# Designing a nanobody against the spore protease YyaC

The target is the spore protease YyaC, and the sequence used here may cover just one domain of it.

Target sequence: MVARSGDCRNGGRPVKTRKEIDALSRKLDGLLPVDLSNVAFLCIGTDRSTGDSLGPLVGRYLKRRGIPRVFGTLQDPCHAQNLQEHLDSLQGKFVLAIDSCLGRSTSVGRIDIGEGPLQPGAGVGKELSEAGDAHIKGIVNVGGFMEYFVLQNTRLALVDDMATAIGRAICGVFRRQSQSAMAEAAVGLEGR

The binder is a nanobody of 118 residues, with three binding loops called CDR1, CDR2 and CDR3.

Starting sequence: QVQLVESGGGLVRPGGSLRLSCAASGSISDLLFMGWYRQAPGKQRELVARITALGRTNYADSVKGRFTISRDNAKNAVYLQMNSLKPEDTAVYYCNALDDGGGAIEYWGQGTQVTVSS

Predicted starting complex, target first:
């Protein structure tokens, strides 16, 4: 077993570096509204399989850091049966949807951020409403055949590392905008 | 490498208009967003306007209603129409873009001067 540290080249699965997290945060900064007060985070998934737990783990991370308007956690998951209720309650807000997905073997561990909605539940073959004005997809395992089994056997350590990276990237957006608002307020106070 | 080339800056009277243009050239993957920042002497660089590939816009409060950003995805170009210009708009304006490929590489232009004075 290779020793674990901050070394993303030490024979194990790469830990997201600060540079990689900063890149995610920069993409989010450009895609989210300048006014974050209208942004809601819809963290889709459940803890019934490790592969489906990315959203709930992000939601827990964000709530522990005091991020507002976070929906979907380990204790109160956002899933197929309540997704539409959440979407209805969030009309008028900018929704960032966060979910896991399955993909190519070379893409496992990748975090994709983009404009437009995502369709939740890809790994279980359900037809769910599209969600979000922007999205984050974490590729947690290989897709194709036997996807229920694949999701159940996904490494939790991978999902948790990805959730932490996503959570840190989102907190980074709030930190930078708070710092900018403080700088602008200081200039205005000096002009009084 | 990607290069951003600004044009359209200059001297204009208060109440006048200018149109800034910026085109990206070089090895471009997908520009997630493009936009404009400005920096007046002795001040920090600030966001003016930003537009995403799908056309969602964001404006600084100080320019809302006076400035309009637009984008031509086929040309990888972004434009800033600046109306009702004020002396406070005097600054160097920088084009900015983020390439989604290669780890979210961010690019900046050399800047173009906008001066609003009588």
């Amino acid at each position: 077993m290779v020793a674990r540290s901050g070394d993303c080249r030490n024979g194990g699965r790469p830990v997201k570096t600060r540079k990689e997290i900063d890149a995610l945060s920069r993409k989010l900064d450009g895609l989210l509204p300048v006014d974050l007060s209208n942004v809601a985070f819809l963290c889709i998934g459940t803890d019934r399989s490790t592969g489906d737990s990315l959203g709930p783990l992000v939601g827990r991370y964000l709530k522990r850091r005091g991020i507002p308007r976070v929906f979907g956690t380990l204790q109160d998951p956002c899933h197929a049966q309540n997704l539409q209720e959440h979407l209805d309650s969030l009309q008028g807000k900018f929704v960032l949807a966060i979910d896991s997905c399955l993909g190519r073997s070379t893409s496992v561990g990748r975090i994709d951020i983009g404009e437009g909605p995502l369709q939740p539940g890809a790994g279980v073959g359900k037809e769910l409403s599209e969600a979000g004005d922007a999205h984050i997809k974490g590729i947690v395992n290989v897709g194709g055949f036997m996807e229920y089994f694949v999701l159940q056997n996904t490494r939790l350590a991978l999902v948790d590392d990805m959730a932490t990276a996503i959570g840190r990237a989102i907190c980074g957006v709030f930190r930078r905008q708070s710092q900018s608002a403080m700088a602008e307020a200081a200039v205005g106070l000096e002009g009084r | 490498q990607v290069q951003l080339v600004e044009s359209g800056g200059g001297l204009v009277r208060p109440g006048g208009s200018l149109r800034l243009s910026c085109a990206a050239s070089g090895s471009i993957s997908d520009l997630l967003f493009m936009g404009w920042y400005r920096q007046a002497p002795g001040k920090q660089r600030e966001l003016v306007a930003r537009i995403t590939a799908l056309g969602r816009t964001n404006y600084a409060d100080s320019v809302k209603g006076r400035f309009t950003i637009s984008r031509d995805n086929a040309k990888n170009a972004v434009y800033l129409q600046m109306n009702s210009l004020k002396p406070e708009d005097t600054a160097v304006y920088y084009c900015n873009a983020l390439d989604d490929g290669g780890g979210a590489i961010e690019y900046w232009g050399q800047g173009t001067q906008v001066t609003v004075s009588s």

The site on the target centres on a helix carrying A23, R26, K27, D29, G30 and L31, followed by a loop with L32, P33 and V34. Nearby strands contribute F94 and E115. Numbering runs sequentially along each chain rather than following an antibody scheme.

All structures and outcomes here are computational predictions, and real binding may differ. Each variant is made from, and compared with, the best design so far, called the baseline.

## F33Y and A104F

What happens with F33Y in CDR1 and A104F in CDR3? The pair is predicted to weaken binding greatly, and no reliable complex emerges. In the baseline, binder F33 lies against target G30, while binder A104 rests on target A23 and K27. Both replacements add bulk against the helix, so crowding is plausible, though their effects cannot be separated. The starting design remains the baseline.

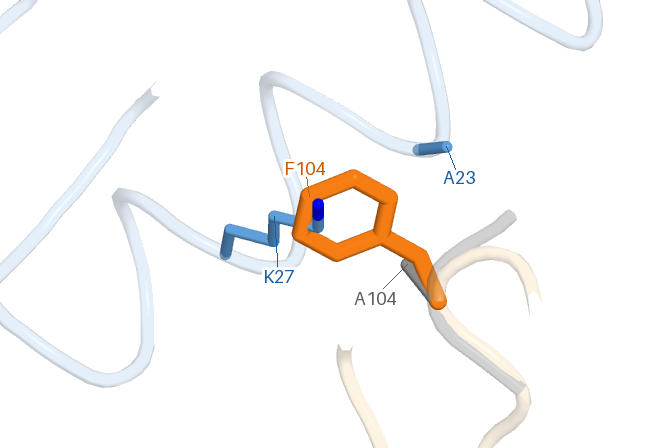
A104F is shown near target A23 and K27, with the variant overlaid on the baseline pose, the old side chain in gray, the new one in orange and target residues in blue. Each close-up shows one of several predicted models, with close polar atoms joined by dashes; a bond that most other predictions lack is treated as absent in the text.

## T52G

How does the binder respond to T52G in CDR2? It is predicted to bind far more weakly, with no dependable placement on the target. Binder T52 touches target L31 and E115 and hydrogen-bonds to E115. Glycine removes the side chain and makes the backbone more flexible, and either could undermine this contact. T52 stays.

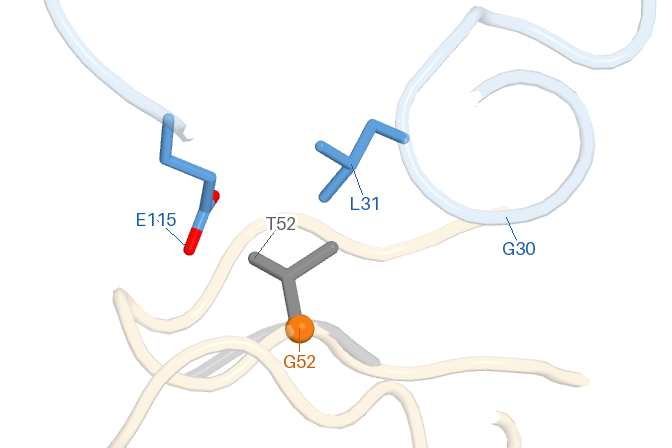
T52G is overlaid on the baseline pose beside target G30, L31 and E115.

## L54R and D100Q

What follows from L54R in CDR2 together with D100Q in CDR3? The combination is computed to be highly unfavorable, leaving the binding geometry uncertain. Binder L54 lies against target E115 and hydrogen-bonds to it through the backbone. Binder D100 forms a salt bridge with target K27, which neutral glutamine cannot reproduce. That loss may matter, but this variant alone cannot assign blame. Neither replacement is kept.

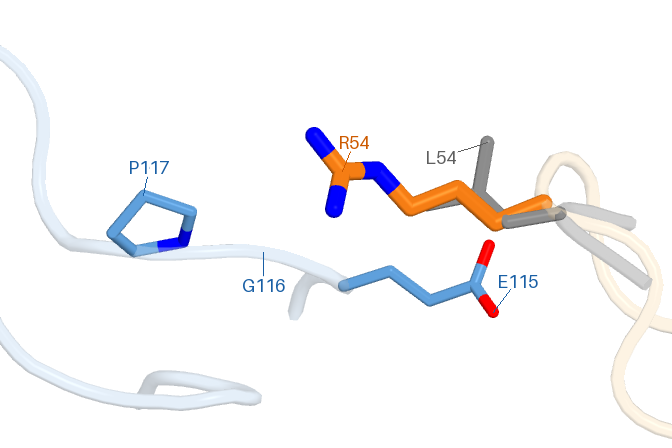
L54R is shown with target E115, G116 and P117.

## T52V

Does T52V in CDR2 make a difference? It is predicted to impair binding severely, and the complex can no longer be modelled with confidence. Valine is nearly the same shape as threonine but has a methyl in place of the hydroxyl. Since glycine also lacks that hydroxyl, the hydrogen bond to target E115 is probably what both variants miss. The baseline is unchanged.

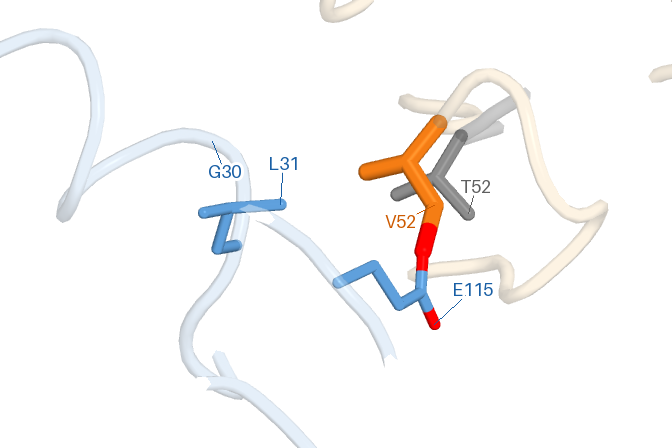
T52V is shown with target G30, L31 and E115.

## R50Q and D100S

What is the effect of R50Q in CDR2 with D100S in CDR3? Predicted binding is much weaker, with no convincing arrangement of the two proteins. Binder R50 reaches across target G30 and hydrogen-bonds to the backbone of target D29. Glutamine is shorter and uncharged, while serine at binder position 100 gives up the salt bridge to target K27. Either loss could be responsible, and both replacements are dropped.

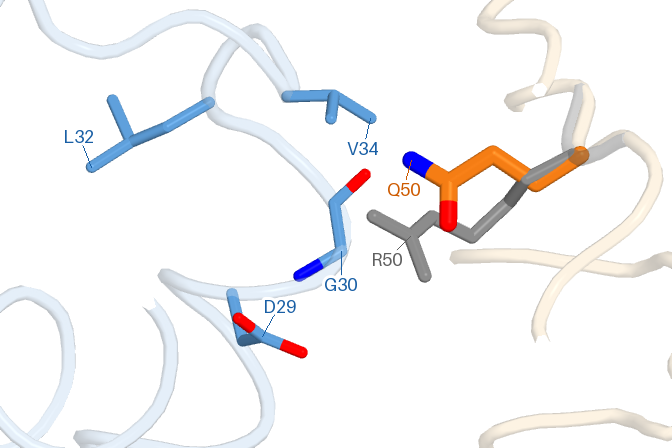
R50Q is overlaid on the baseline pose near target D29, G30, L32 and V34.

## A104R

How does A104R in CDR3 fare? It is computed to be strongly unfavorable, and the binder's position becomes uncertain. A long, positive side chain replaces the methyl group that sits against target A23 and K27. It may fit poorly, and target R26 and K27 could also repel it. A104 stays.

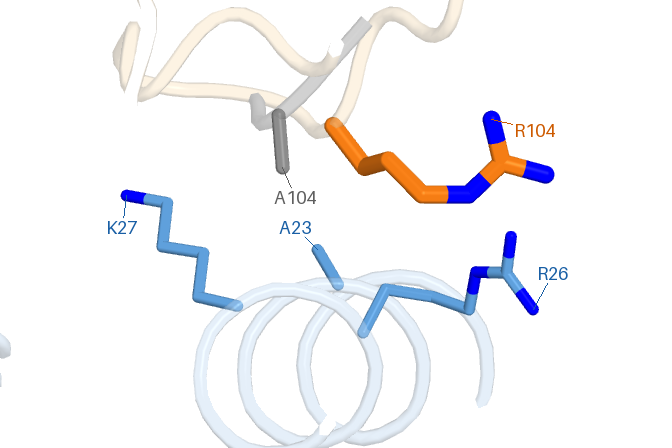
A104R is overlaid on the baseline pose near target A23, R26 and K27.

## A104I

What about A104I at the same position? This replacement is predicted to weaken binding sharply, again without a trustworthy complex. Isoleucine is uncharged, so repulsion cannot explain every result here. Phenylalanine, arginine and isoleucine are all larger than alanine, suggesting limited room beside target A23 and K27. The baseline holds.

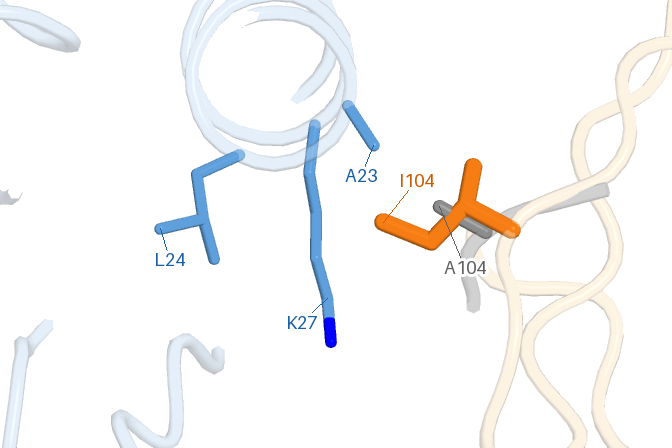
A104I is shown with target A23, L24 and K27.

## R56A

What does R56A do in CDR2? The variant is predicted to bind much more weakly and has no well-defined place on the target. Binder R56 leans against target F94 and forms a salt bridge with target E115. Alanine has neither the reach nor the charge for these contacts, which probably explains the result. R56 is retained.

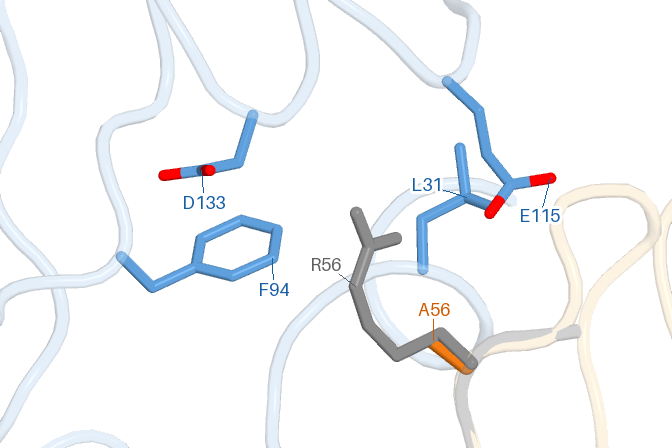
R56A is overlaid on the baseline pose near target L31, F94, E115 and D133.

## F33V

What comes of F33V in CDR1? It is predicted to strengthen binding greatly. Like phenylalanine, valine sits against target G30, but the surrounding contacts shift. Binder R50 gains a hydrogen bond to the backbone of target L32, and the backbones of binder G103 and A104 gain hydrogen bonds to target R26. Binder E106 loses its salt bridge with R26.

Glycine leaves a shallow patch on a helix, and a compact partner may let the binder settle against it better than an aromatic ring does. This reading also fits the earlier variant containing F33Y. The F33V design becomes the baseline.

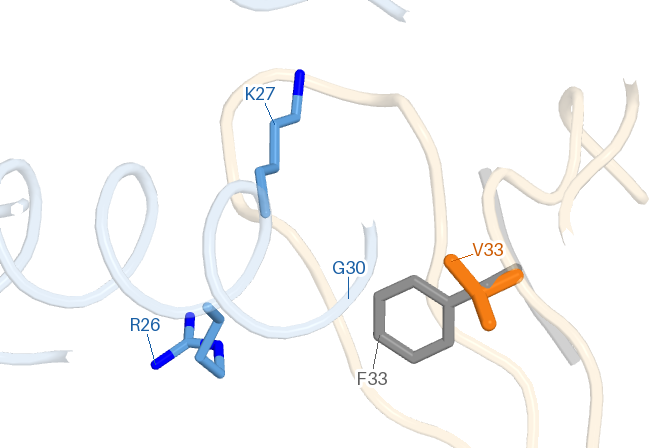
F33V is shown with target R26, K27 and G30.

## L32Y

How does L32Y in CDR1 affect this baseline? It is predicted to impair binding heavily, and no reliable binding mode is found. Binder L32 nestles against target K27 and L31. Leucine suits the hydrocarbon portions of those side chains, whereas tyrosine's longer, rigid ring may not fit. The leucine stays.

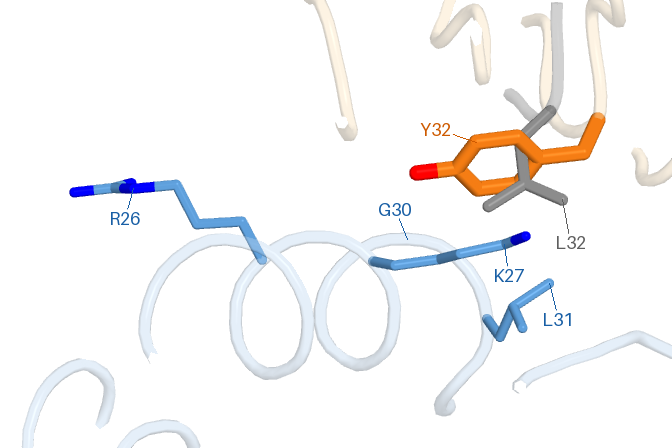
L32Y is shown with target R26, K27, G30 and L31.

## G103V and A104G

What happens when CDR3 takes both G103V and A104G? The pair is computed to be very unfavorable, with the complex left unresolved. Both baseline residues hydrogen-bond to target R26 through their backbones, and binder A104 also touches target A23, R26 and K27. Valine may restrict the loop's shape, while glycine removes alanine's methyl group. Their individual effects are unknown, and neither is carried forward.

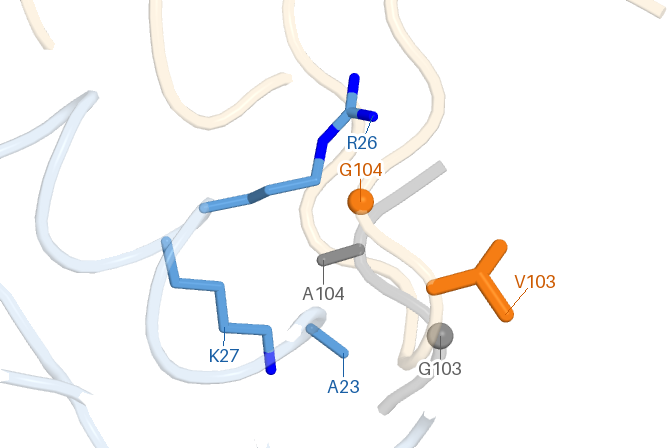
G103V and A104G are shown with target A23, R26 and K27.

## L54R and D99T

What results from L54R in CDR2 paired with D99T in CDR3? This variant is predicted to bind more tightly. Binder R54 keeps leucine's close contact and backbone hydrogen bond with target E115. Its positive charge may suit that acidic neighbour, although no salt bridge appears. Binder position 99 only grazes target K27, before and after.

Elsewhere, binder V33 takes over from binder L32 in touching target L31. Binder Y37, in the framework, gains a hydrogen bond to target R26, while binder R50 moves near that same positive residue. Binder D100 and G101 lose backbone hydrogen bonds to target K27.

These mixed changes do not clearly explain the gain, and neither replacement can take sole credit. The result does cast suspicion on D100Q in the earlier L54R variant, although the baseline differed. L54R and D99T join F33V in the baseline.

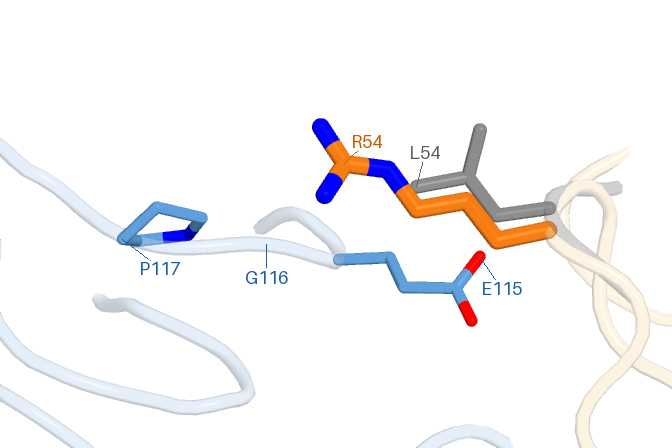
L54R is shown beside target E115, G116 and P117.

## A53R

Does A53R in CDR2 change the picture? Predicted binding is essentially unchanged. Alanine has only a marginal contact with target E115, and the same is true of arginine. Placing a positive residue near an acidic one apparently does little unless they engage. A53 is kept.

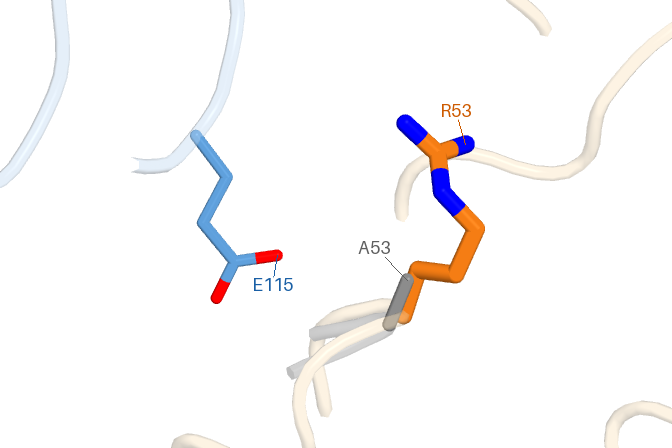
A53R is shown with target E115.

## R50F

What is the effect of R50F in CDR2? It is predicted to weaken binding drastically, leaving no credible model of the complex. Binder R50 now forms a salt bridge with target D29, hydrogen-bonds to the backbones of target D29 and L32, and lies against target G30. Phenylalanine removes the positive charge near target R26 but can make none of those polar bonds. Together with the variant containing R50Q, this suggests that arginine's reach and charge matter. R50 stays.

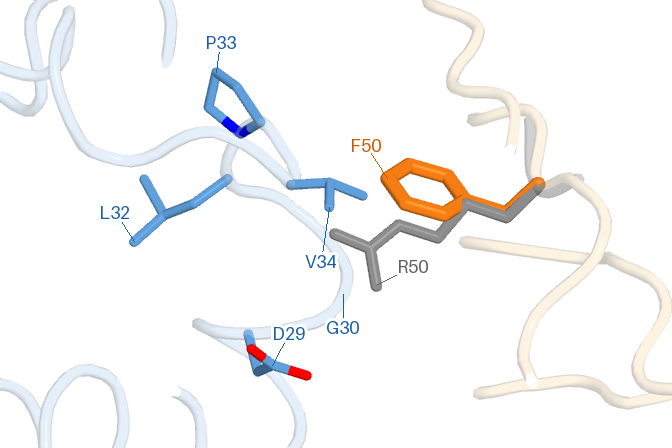
R50F is overlaid on the baseline pose near target D29, G30, L32, P33 and V34.

## L31I and G101T

How do L31I in CDR1 and G101T in CDR3 fare together? They are predicted to impair binding. Neither original residue has a consistent contact with the target. Binder I31 still has none, while binder T101 adds a backbone hydrogen bond to target K27.

Binder L32 regains contact with target L31, and binder A104 with target A23 and K27. However, binder V33 loses target L31, binder Y37 loses its hydrogen bond to target R26, and binder R50 moves away from R26. This exchange offers no clear explanation for the decline, and neither replacement is kept.

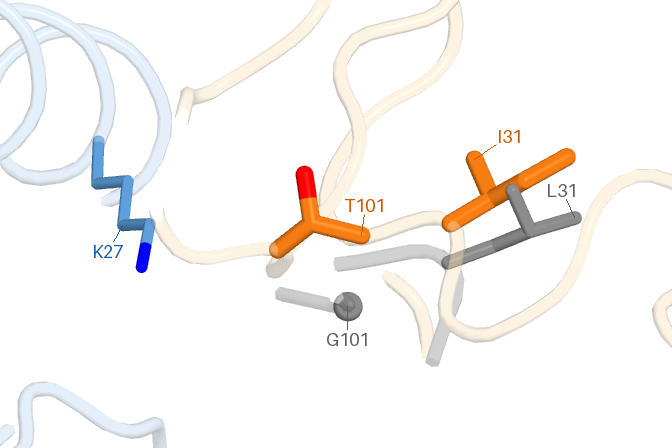
G101T and L31I are shown with target K27.

## The best design

The best design carries F33V, L54R and D99T. It is predicted to bind far more tightly than the starting nanobody, and its interface is modelled with confidence.

Final sequence: QVQLVESGGGLVRPGGSLRLSCAASGSISDLLVMGWYRQAPGKQRELVARITARGRTNYADSVKGRFTISRDNAKNAVYLQMNSLKPEDTAVYYCNALTDGGGAIEYWGQGTQVTVSS

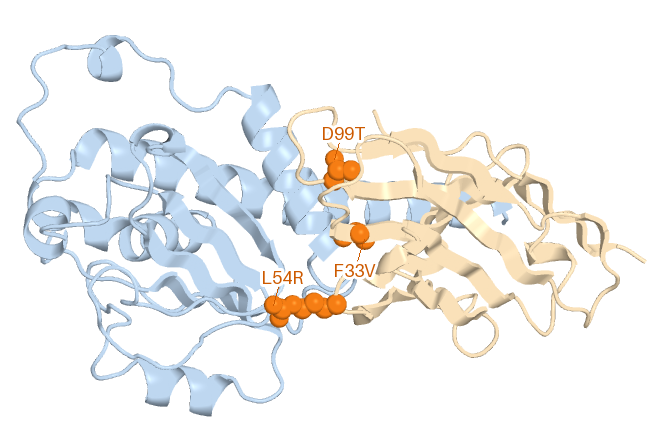
The whole final complex is shown with the target in pale blue, the binder in pale orange and side chains that differ from the start as orange spheres.

## What this target wants from a binder

Along the target helix, the predictions favor compact hydrophobic side chains: binder V33 against target G30 and L31, and binder L32 against target K27. Acidic partners suit the helix's positive residues, with binder D100 pairing with target K27 and binder E106 again pairing with target R26 in the final model. Binder Y37, L98 and I105 also meet R26, and binder N58 meets target P33 and V34, though none of these binder residues is tested by replacement.

In CDR2, the predictions favor arginine at 50 for target D29 and the neighbouring backbone, and threonine at 52 for its hydrogen bond to target E115. They also favor arginine at 56, which in the final model lies against target F94 and hydrogen-bonds to the backbone of target L31. R54 and T99 are supported only as a pair.

The predictions argue against aromatic rings at binder positions 32, 33 and 50, extra bulk at 104, and losing the hydroxyl at 52 or the arginine at 56. Removing the charge at 100 or moving the glycine from 103 to 104 also looks risky, though that evidence comes only from combined replacements.